# Recognition of a Streptomyces zincin-like fold by a nanobody

The target was a Streptomyces protein containing a glycoside hydrolase family 20 zincin-like fold domain, and the sequence used may represent just one domain of it. The site lay mainly on helices, with neighbouring loops at its margins. The binder was a nanobody (VHH) of 115 residues.

Target sequence: MPAPTDWTPGPGHYRHTRATRLVADGPEERRVAGTLADDLRAAGHGTVPAVRGGARTGDIVIDVRPDRASLNTEGYELRSGARLSVTAATDTGTFCGTRTVLQLLGRP

Starting nanobody: QVQLQESGGGLVQAGGSLRLSCAVSGIPLHLYYSYWYRQAPGKQRELVAIITTRGYQYYADSAKGRFTISRDNTKNTVYLQMDNLKPEDTAVYYCNAQSLIENYWGQGTQVTVSS

The two are predicted to dock like this:
Amino acid sequence: MPAPTDWTPGPGHYRHTRATRLVADGPEERRVAGTLADDLRAAGHGTVPAVRGGARTGDIVIDVRPDRASLNTEGYELRSGARLSVTAATDTGTFCGTRTVLQLLGRP
Amino acid sequence: QVQLQESGGGLVQAGGSLRLSCAVSGIPLHLYYSYWYRQAPGKQRELVAIITTRGYQYYADSAKGRFTISRDNTKNTVYLQMDNLKPEDTAVYYCNAQSLIENYWGQGTQVTVSS
């Protein structure tokens, strides 16, 4: 798996729950979120719904920001705190970031 | 046990095409995410393309519009169609299959694009 371009662990460590959602606004983000939801179910985390709109504590946010010049084509930024966010300039970058999310969450 | 065997590399002139194959034995490829990576001399290995278990395809910017990843589940084989090849595409190309807990690599196949 590609390594993150920027990884910042937050205080208090991210913890997902049964209330965790995948926040994905655009079509590119929703496709990546759908794949991540399948992987989370396969890993034993149950059904994690994909939604649009504002993020809450516990959510996983997938965000394609083409204007992030510091993120190259496969690079992503992973931020861990009250929520877990994957930001990349491309859908490929966000997909790569979700692979790291799966490693960080492991199995319940 | 598990083998990933790349083939289809070789020497081609700029503007030409090649089709790489990665024949896989020992695992059912449709349960794995499949990747193509490449490494040119003196450079870091870089992602080229991804095909997910659902069949979604993702590409590095350098490959978009020119390369196509695909998978044939009946042949347990993943492909990389490379069109409009350029000298900077010269590299060893590796296939890689991953699940949540497994990570398998092929031995690589050389692609050389002459100007």

Every structure and binding effect described here was computed, not measured. Numbering is sequential along each chain and follows no antibody scheme. Each variant was made by editing the parent, meaning the best nanobody up to that point.

## Y33L and Y58D

In the starting design, Y33 of CDR1 lay against target T35, D39, F95 and R99 and hydrogen-bonded to D39. Y58 of CDR2 rested on target V32, D91, T92 and F95. If Y33L and Y58D were made together, the prediction ran, binding would be severely compromised. No reliable arrangement of the complex emerged, and the parent was kept. Two aromatic rings had gone at once, so this variant could not show which loss mattered.

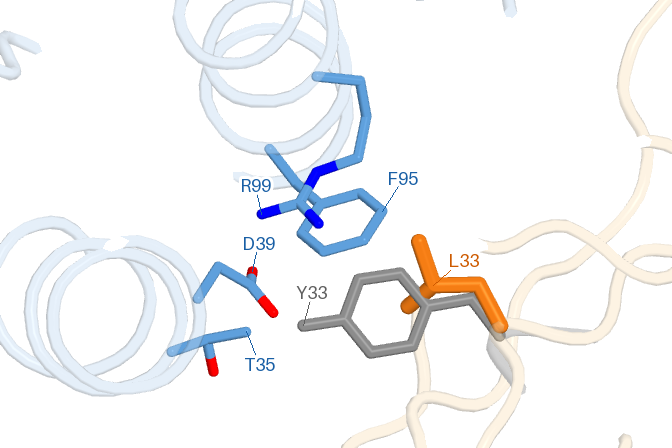
Y33L overlaid on the parent's pose, with the old side chain in gray, the new one in orange and target T35, D39, F95 and R99 in blue. Only one of the repeated predictions is pictured each time, with dashes for its possible hydrogen bonds; the description keeps to bonds found in a majority of the models.

## Y33P, Y35S and R54L

Besides replacing Y33 with proline, this variant put serine at Y35, which grazed target F95 and R99, and leucine at R54, which touched target G34 and formed a salt bridge with D38. With these edits in place, the modelled target was engaged far worse than by the parent, which was retained. The binder could not be placed with confidence. A proline-distorted CDR1, the missing rings or the lost charge pair could each have contributed.

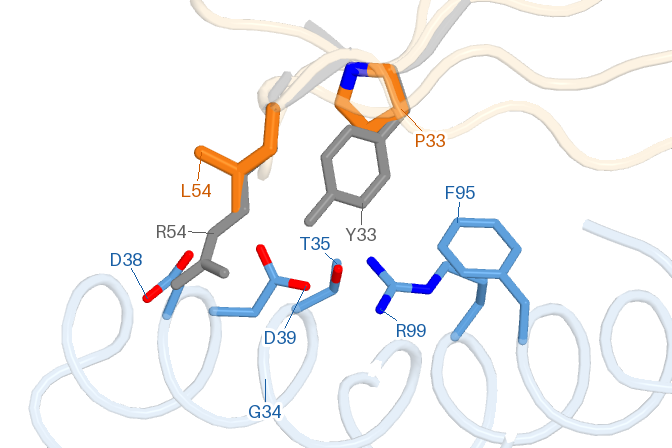
Y33P and R54L overlaid on the parent's pose, with target G34, T35, D38, D39, F95 and R99.

## L100I

L100 of CDR3 sat against target A42, A43 and L102. One would expect the L100I variant to bind about as tightly as the parent, and it was not adopted. The isoleucine kept target L102 and exchanged the alanines for D39. This patch apparently accepted either shape of a medium-sized aliphatic side chain.

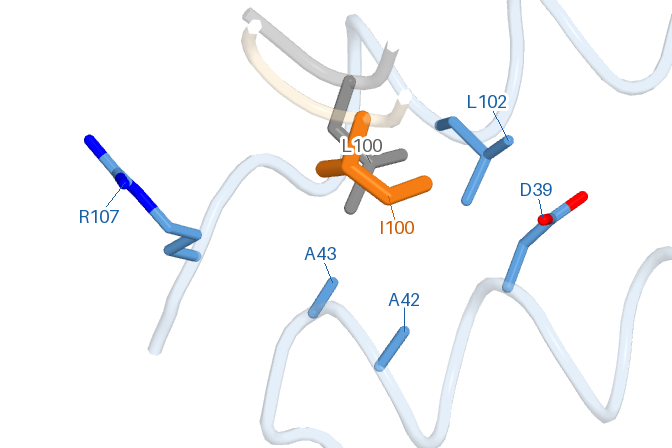
L100I beside target D39, A42, A43, L102 and R107.

## Y58D

Here Y58D alone removed the ring that covered target V32, D91, T92 and F95. On this prediction, the edit would make binding much weaker, so the parent stayed. No dependable pose was found. A short carboxylate probably could not cover the valine and phenylalanine, and target D91 may have repelled it. This edit was enough to account for the earlier result with Y33L and Y58D.

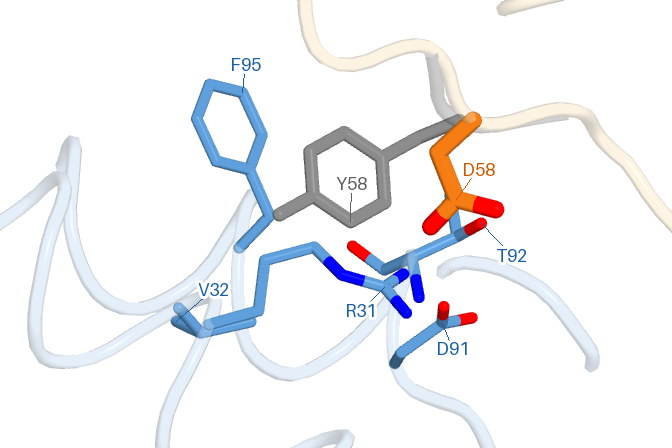
Y58D overlaid on the parent's pose, among target R31, V32, D91, T92 and F95.

## Y33T, Y58W and I101F

Y33T and Y58W altered two tyrosines that met target F95, while I101F enlarged a CDR3 residue that only brushed target R107. In the calculation, the combination appeared to impair binding greatly, and it was dropped. Tryptophan may have been too bulky at position 58, but without a trustworthy pose or separate edits the cause remained open.

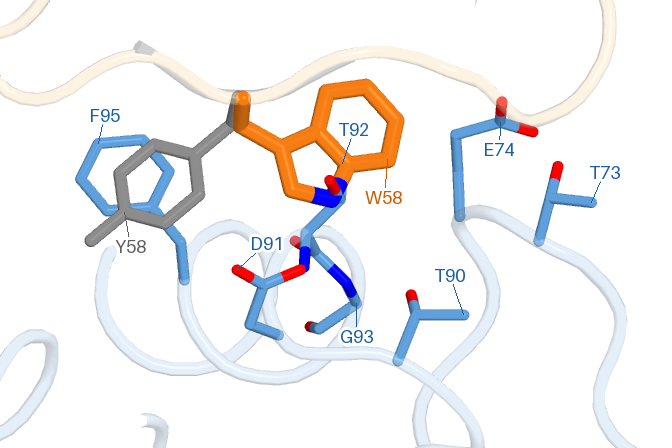
Y58W overlaid on the parent's pose, near target T73, E74, D91, T92 and F95.

## Y35I, Y59N and Q98F

Binder Y35 lightly touched target F95 and R99, Y59 made a backbone hydrogen bond to target T92, and Q98 of CDR3 just reached target M1. Were Y35I, Y59N and Q98F made, predicted binding would suffer badly. The complex was left ill defined, and the parent stood. The modest side-chain contacts did not explain so large a loss, although these residues may have supported the nanobody's own loops.

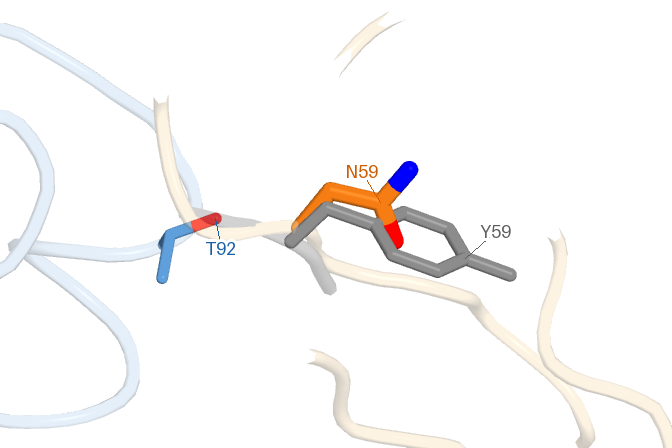
Y59N next to target T92.

## Y33L, Y56A and Q98L

Y33L again removed the hydrogen bond to target D39. It came with Y56A, which trimmed a CDR2 ring lying on target R31, and Q98L, near target M1. With all three in place, computed engagement fell far below the parent's, and none was kept. The binder found no convincing position. Less aromatic surface was a possible cause, but no single edit could be blamed.

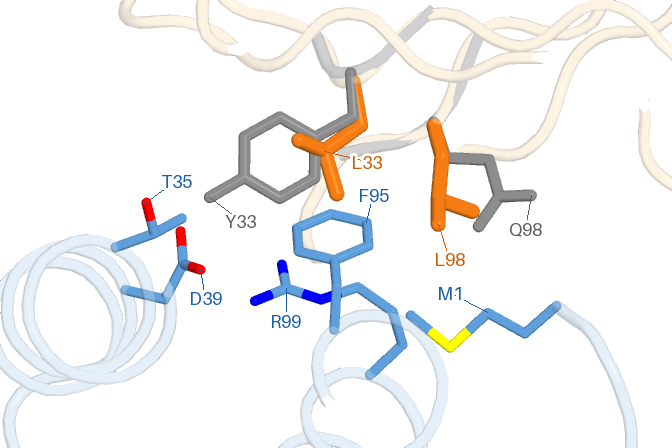
Y33L and Q98L overlaid on the parent's pose, with target M1, T35, D39, F95 and R99.

## T52D and L100I

T52 of CDR2 touched target F95, and L100 met target A42, A43 and L102. One would expect the variant carrying T52D and L100I to bind far more tightly than the parent, and it became the new parent.

D52 retained the contact with target F95 and also lay against T35, forming a hydrogen bond to it. I100 rested on target A42 and A43. Since L100I alone had changed little, T52D was the likely source of the gain, though the two may have cooperated. A carboxylate is a good acceptor for a threonine hydroxyl, and a short side chain gives up little freedom in forming such a bond.

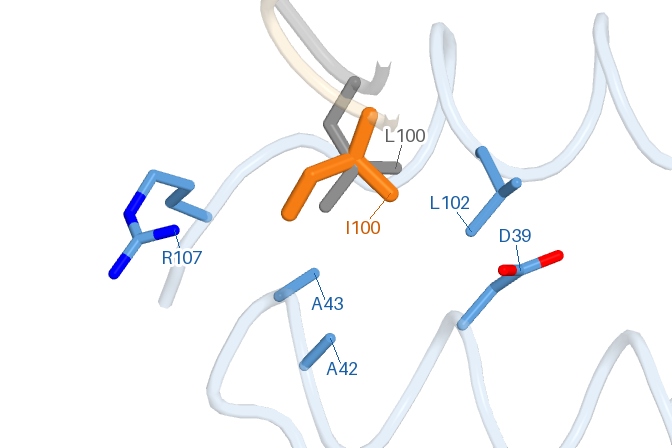
L100I with target D39, A42, A43, L102 and R107.

## Y33L

In the new parent, Y33 contacted target T35, D39 and F95 and still hydrogen-bonded to D39. By prediction, Y33L would make binding stronger, and it was carried forward with T52D and L100I.

The leucine settled against target F95 and R99. Elsewhere, binder D61 gained a backbone hydrogen bond to target T73, while binder Y35 lost its contact with F95. The tyrosine's hydrogen bond was thus dispensable in this background, perhaps because a smaller residue let the surfaces seat better. Y33L had appeared in two poorly performing combinations, which shows how little a group of edits says about one member.

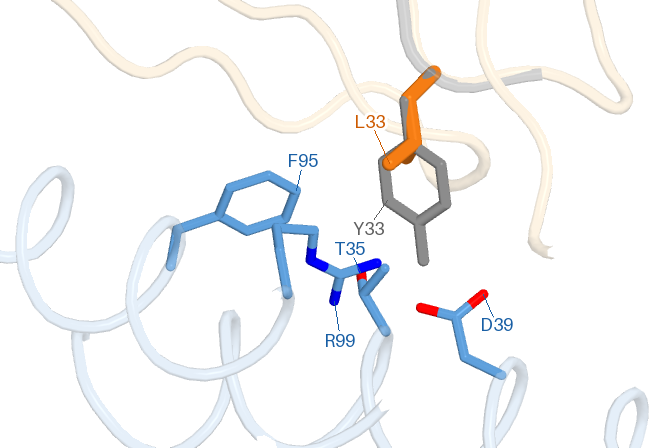
Y33L beside target T35, D39, F95 and R99.

## Y58L

Y58L placed an aliphatic side chain where the ring spanned target V32, D91, T92 and F95. It appeared to impair modelled binding severely and was rejected. Leucine still touched target D91, T92 and F95 but no longer reached V32. Taken with Y58D, this suggested that the position needed tyrosine's length and flat face, and that hydrophobicity alone was insufficient.

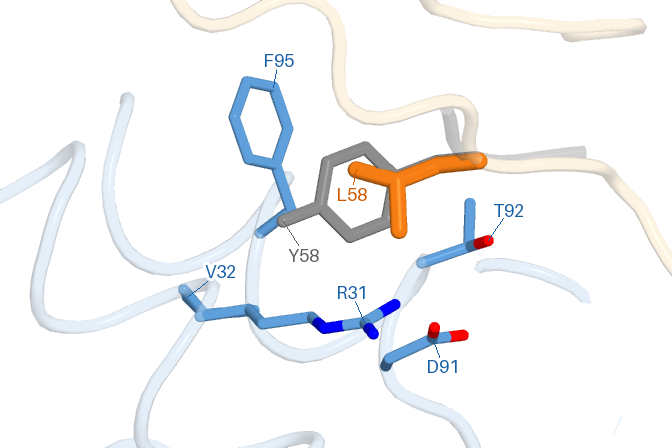
Y58L among target R31, V32, D91, T92 and F95.

## H30S

H30 of CDR1 had no lasting contact with the target. If H30S were made, predicted binding would be essentially untouched, and the parent was left as it was. Serine found no steady partner either, consistent with a position outside the interface.

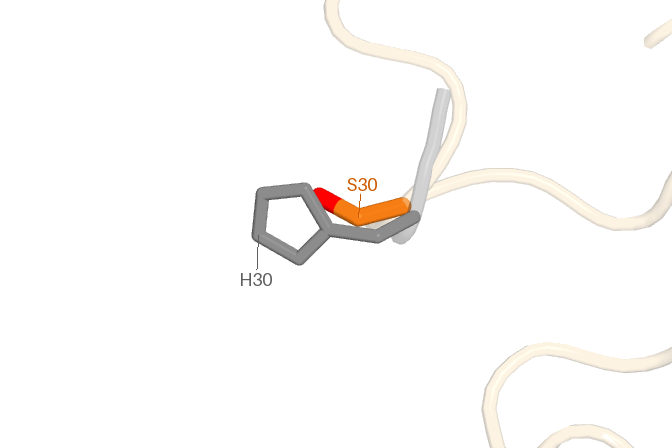
H30S, with no target residue near enough to be drawn.

## D52R and I100L

D52R replaced the aspartate bonded to target T35. I100L restored leucine where isoleucine now only skimmed target D39, A42, A43 and R107. With both in place, the target was predicted to be engaged far worse than by the parent, and the pair was discarded. No reliable pose emerged. As leucine and isoleucine had earlier seemed interchangeable, suspicion fell on arginine, which is long, positive and unable to stand in as a hydrogen-bond acceptor.

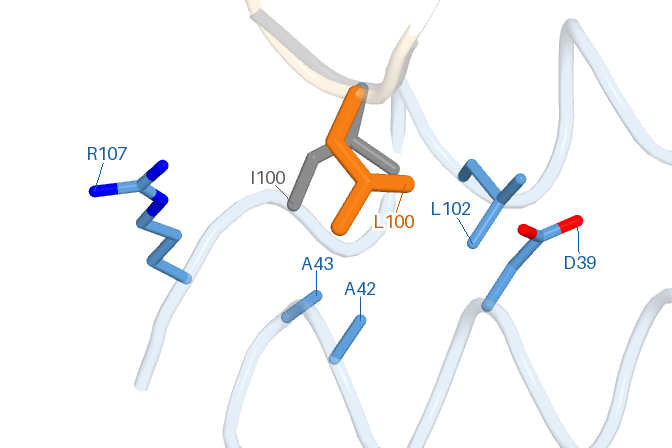
I100L overlaid on the parent's pose, near target D39, A42, A43, L102 and R107.

## H30S, L33H and Q98E

Binder H30 had no steady partner, L33 lay on target F95 and R99, and Q98 grazed target M1. One would expect the variant with H30S, L33H and Q98E to bind more tightly than the parent, and all three edits were carried forward.

H33 kept the contact with target F95 and hydrogen-bonded to both D39 and R99. Binder Y35 regained F95, and E98 lay at the edge of contact with target M1 and R99. A compact imidazole can donate and accept hydrogen bonds at once, which plausibly suited a place between an acid and a base. Glutamate may have added attraction to target R99. H30S had done little alone, but the contributions of the other two edits were not separated.

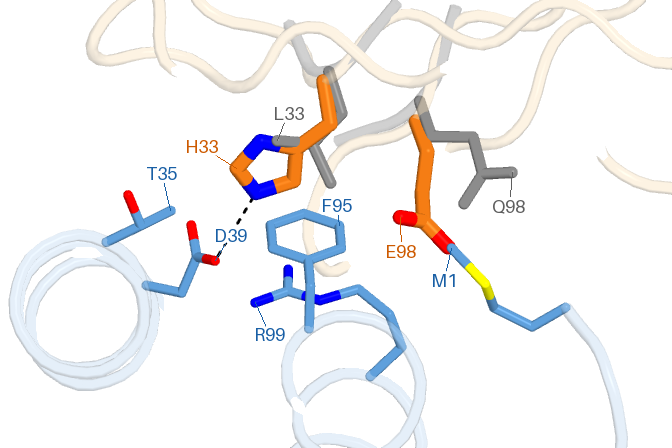
L33H and Q98E with target M1, T35, D39, F95 and R99.

## Y56N and E102G

Binder Y56 leaned on target R31, whereas E102 of CDR3 made no persistent contact. On this prediction, Y56N with E102G would make binding little different, and the parent was retained. N56 still touched target R31, and binder E98 formed a salt bridge with target R99. Either the ring at position 56 mattered little, or the new charge pair offset its loss.

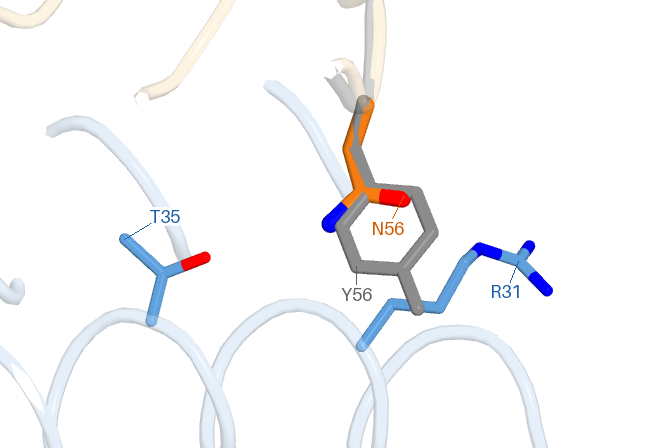
Y56N near target R31 and T35.

## D52L and I100Y

D52 touched target F95 and hydrogen-bonded to T35, and I100 sat on target A42 and A43. Together, D52L and I100Y appeared to impair computed binding greatly, and neither was kept.

Y100 still met both alanines, but L52 retained only target F95. Binder H33 lost its hydrogen bond to target R99, and binder R54 lost its contact with target G34, including a hydrogen bond to that backbone. A salt bridge gained between binder E98 and target R99 did not compensate. Removing the aspartate may have loosened the surrounding polar network, although the bulkier tyrosine could also have shifted the binder.

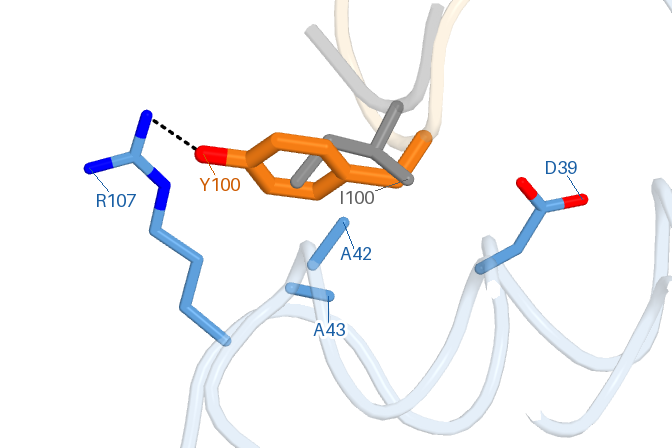
I100Y beside target D39, A42, A43 and R107.

## D52H

D52H changed only the aspartate that met target T35 and F95. If it were made, binding would be expected to weaken sharply, so the parent stayed. The model gave no assured placement of the binder. Histidine can form hydrogen bonds, so polarity alone seemed inadequate. Aspartate's small size and negative charge probably mattered together.

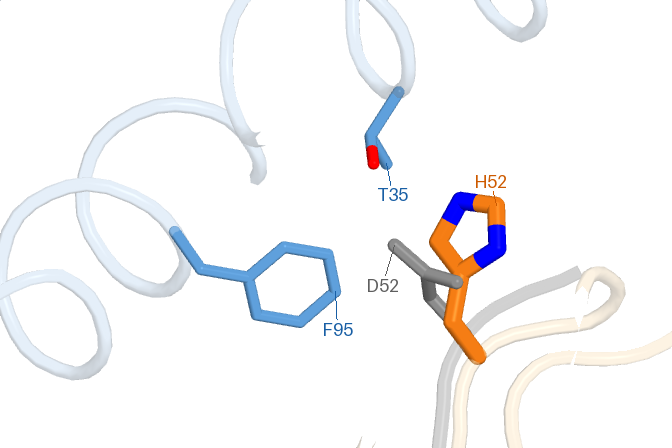
D52H overlaid on the parent's pose, with target T35 and F95.

## The design with H30S, Y33H, T52D, Q98E and L100I

The best design overall was the variant that introduced H30S, L33H and Q98E while inheriting T52D and L100I. It was predicted to bind far better than the starting nanobody, and its interface was modelled with confidence.

Final sequence: QVQLQESGGGLVQAGGSLRLSCAVSGIPLSLYHSYWYRQAPGKQRELVAIIDTRGYQYYADSAKGRFTISRDNTKNTVYLQMDNLKPEDTAVYYCNAESIIENYWGQGTQVTVSS

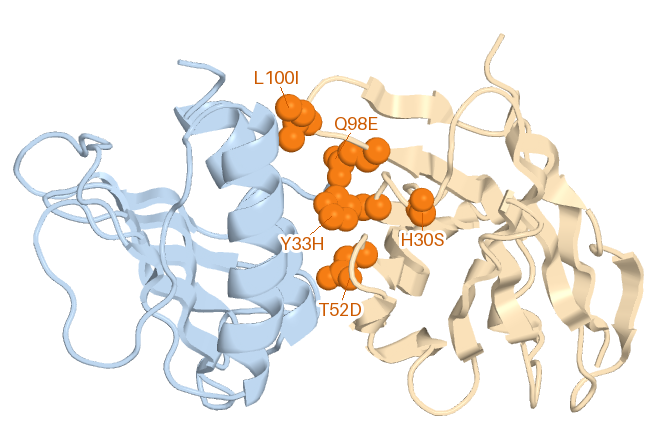
The whole final complex, with the target in pale blue, the binder in pale orange and the side chains that differ from the start as orange spheres.

## What the target asked of a binder

The predictions favored a binder that surrounded target F95 and satisfied the polar groups nearby. Binder H33, Y35, I50, D52 and Y58 all met that ring. The clearest preferences were for tyrosine at position 58, reaching across to target V32, and aspartate at position 52, bonded to target T35. At position 33, leucine was preferred to tyrosine once D52 was present. Histidine bridging target D39 and R99 did better still, in a variant that also carried E98 and S30.

Around this centre, binder R54 paired with target D38, and Y59 and D61 made backbone hydrogen bonds to target T92 and T73. Binder framework residues added contacts, Y37 with target M1, and L47 and A60 with target E74. None of these was tested alone. Position 100 accepted leucine or isoleucine, and positions 30, 56 and 102 tolerated smaller residues in the later parents.

The predictions argued against aspartate or leucine at position 58 and against larger neutral or positive replacements for D52. They also counselled caution at binder Y35, R54, Y59 and I101, which were changed only in combinations that fared badly.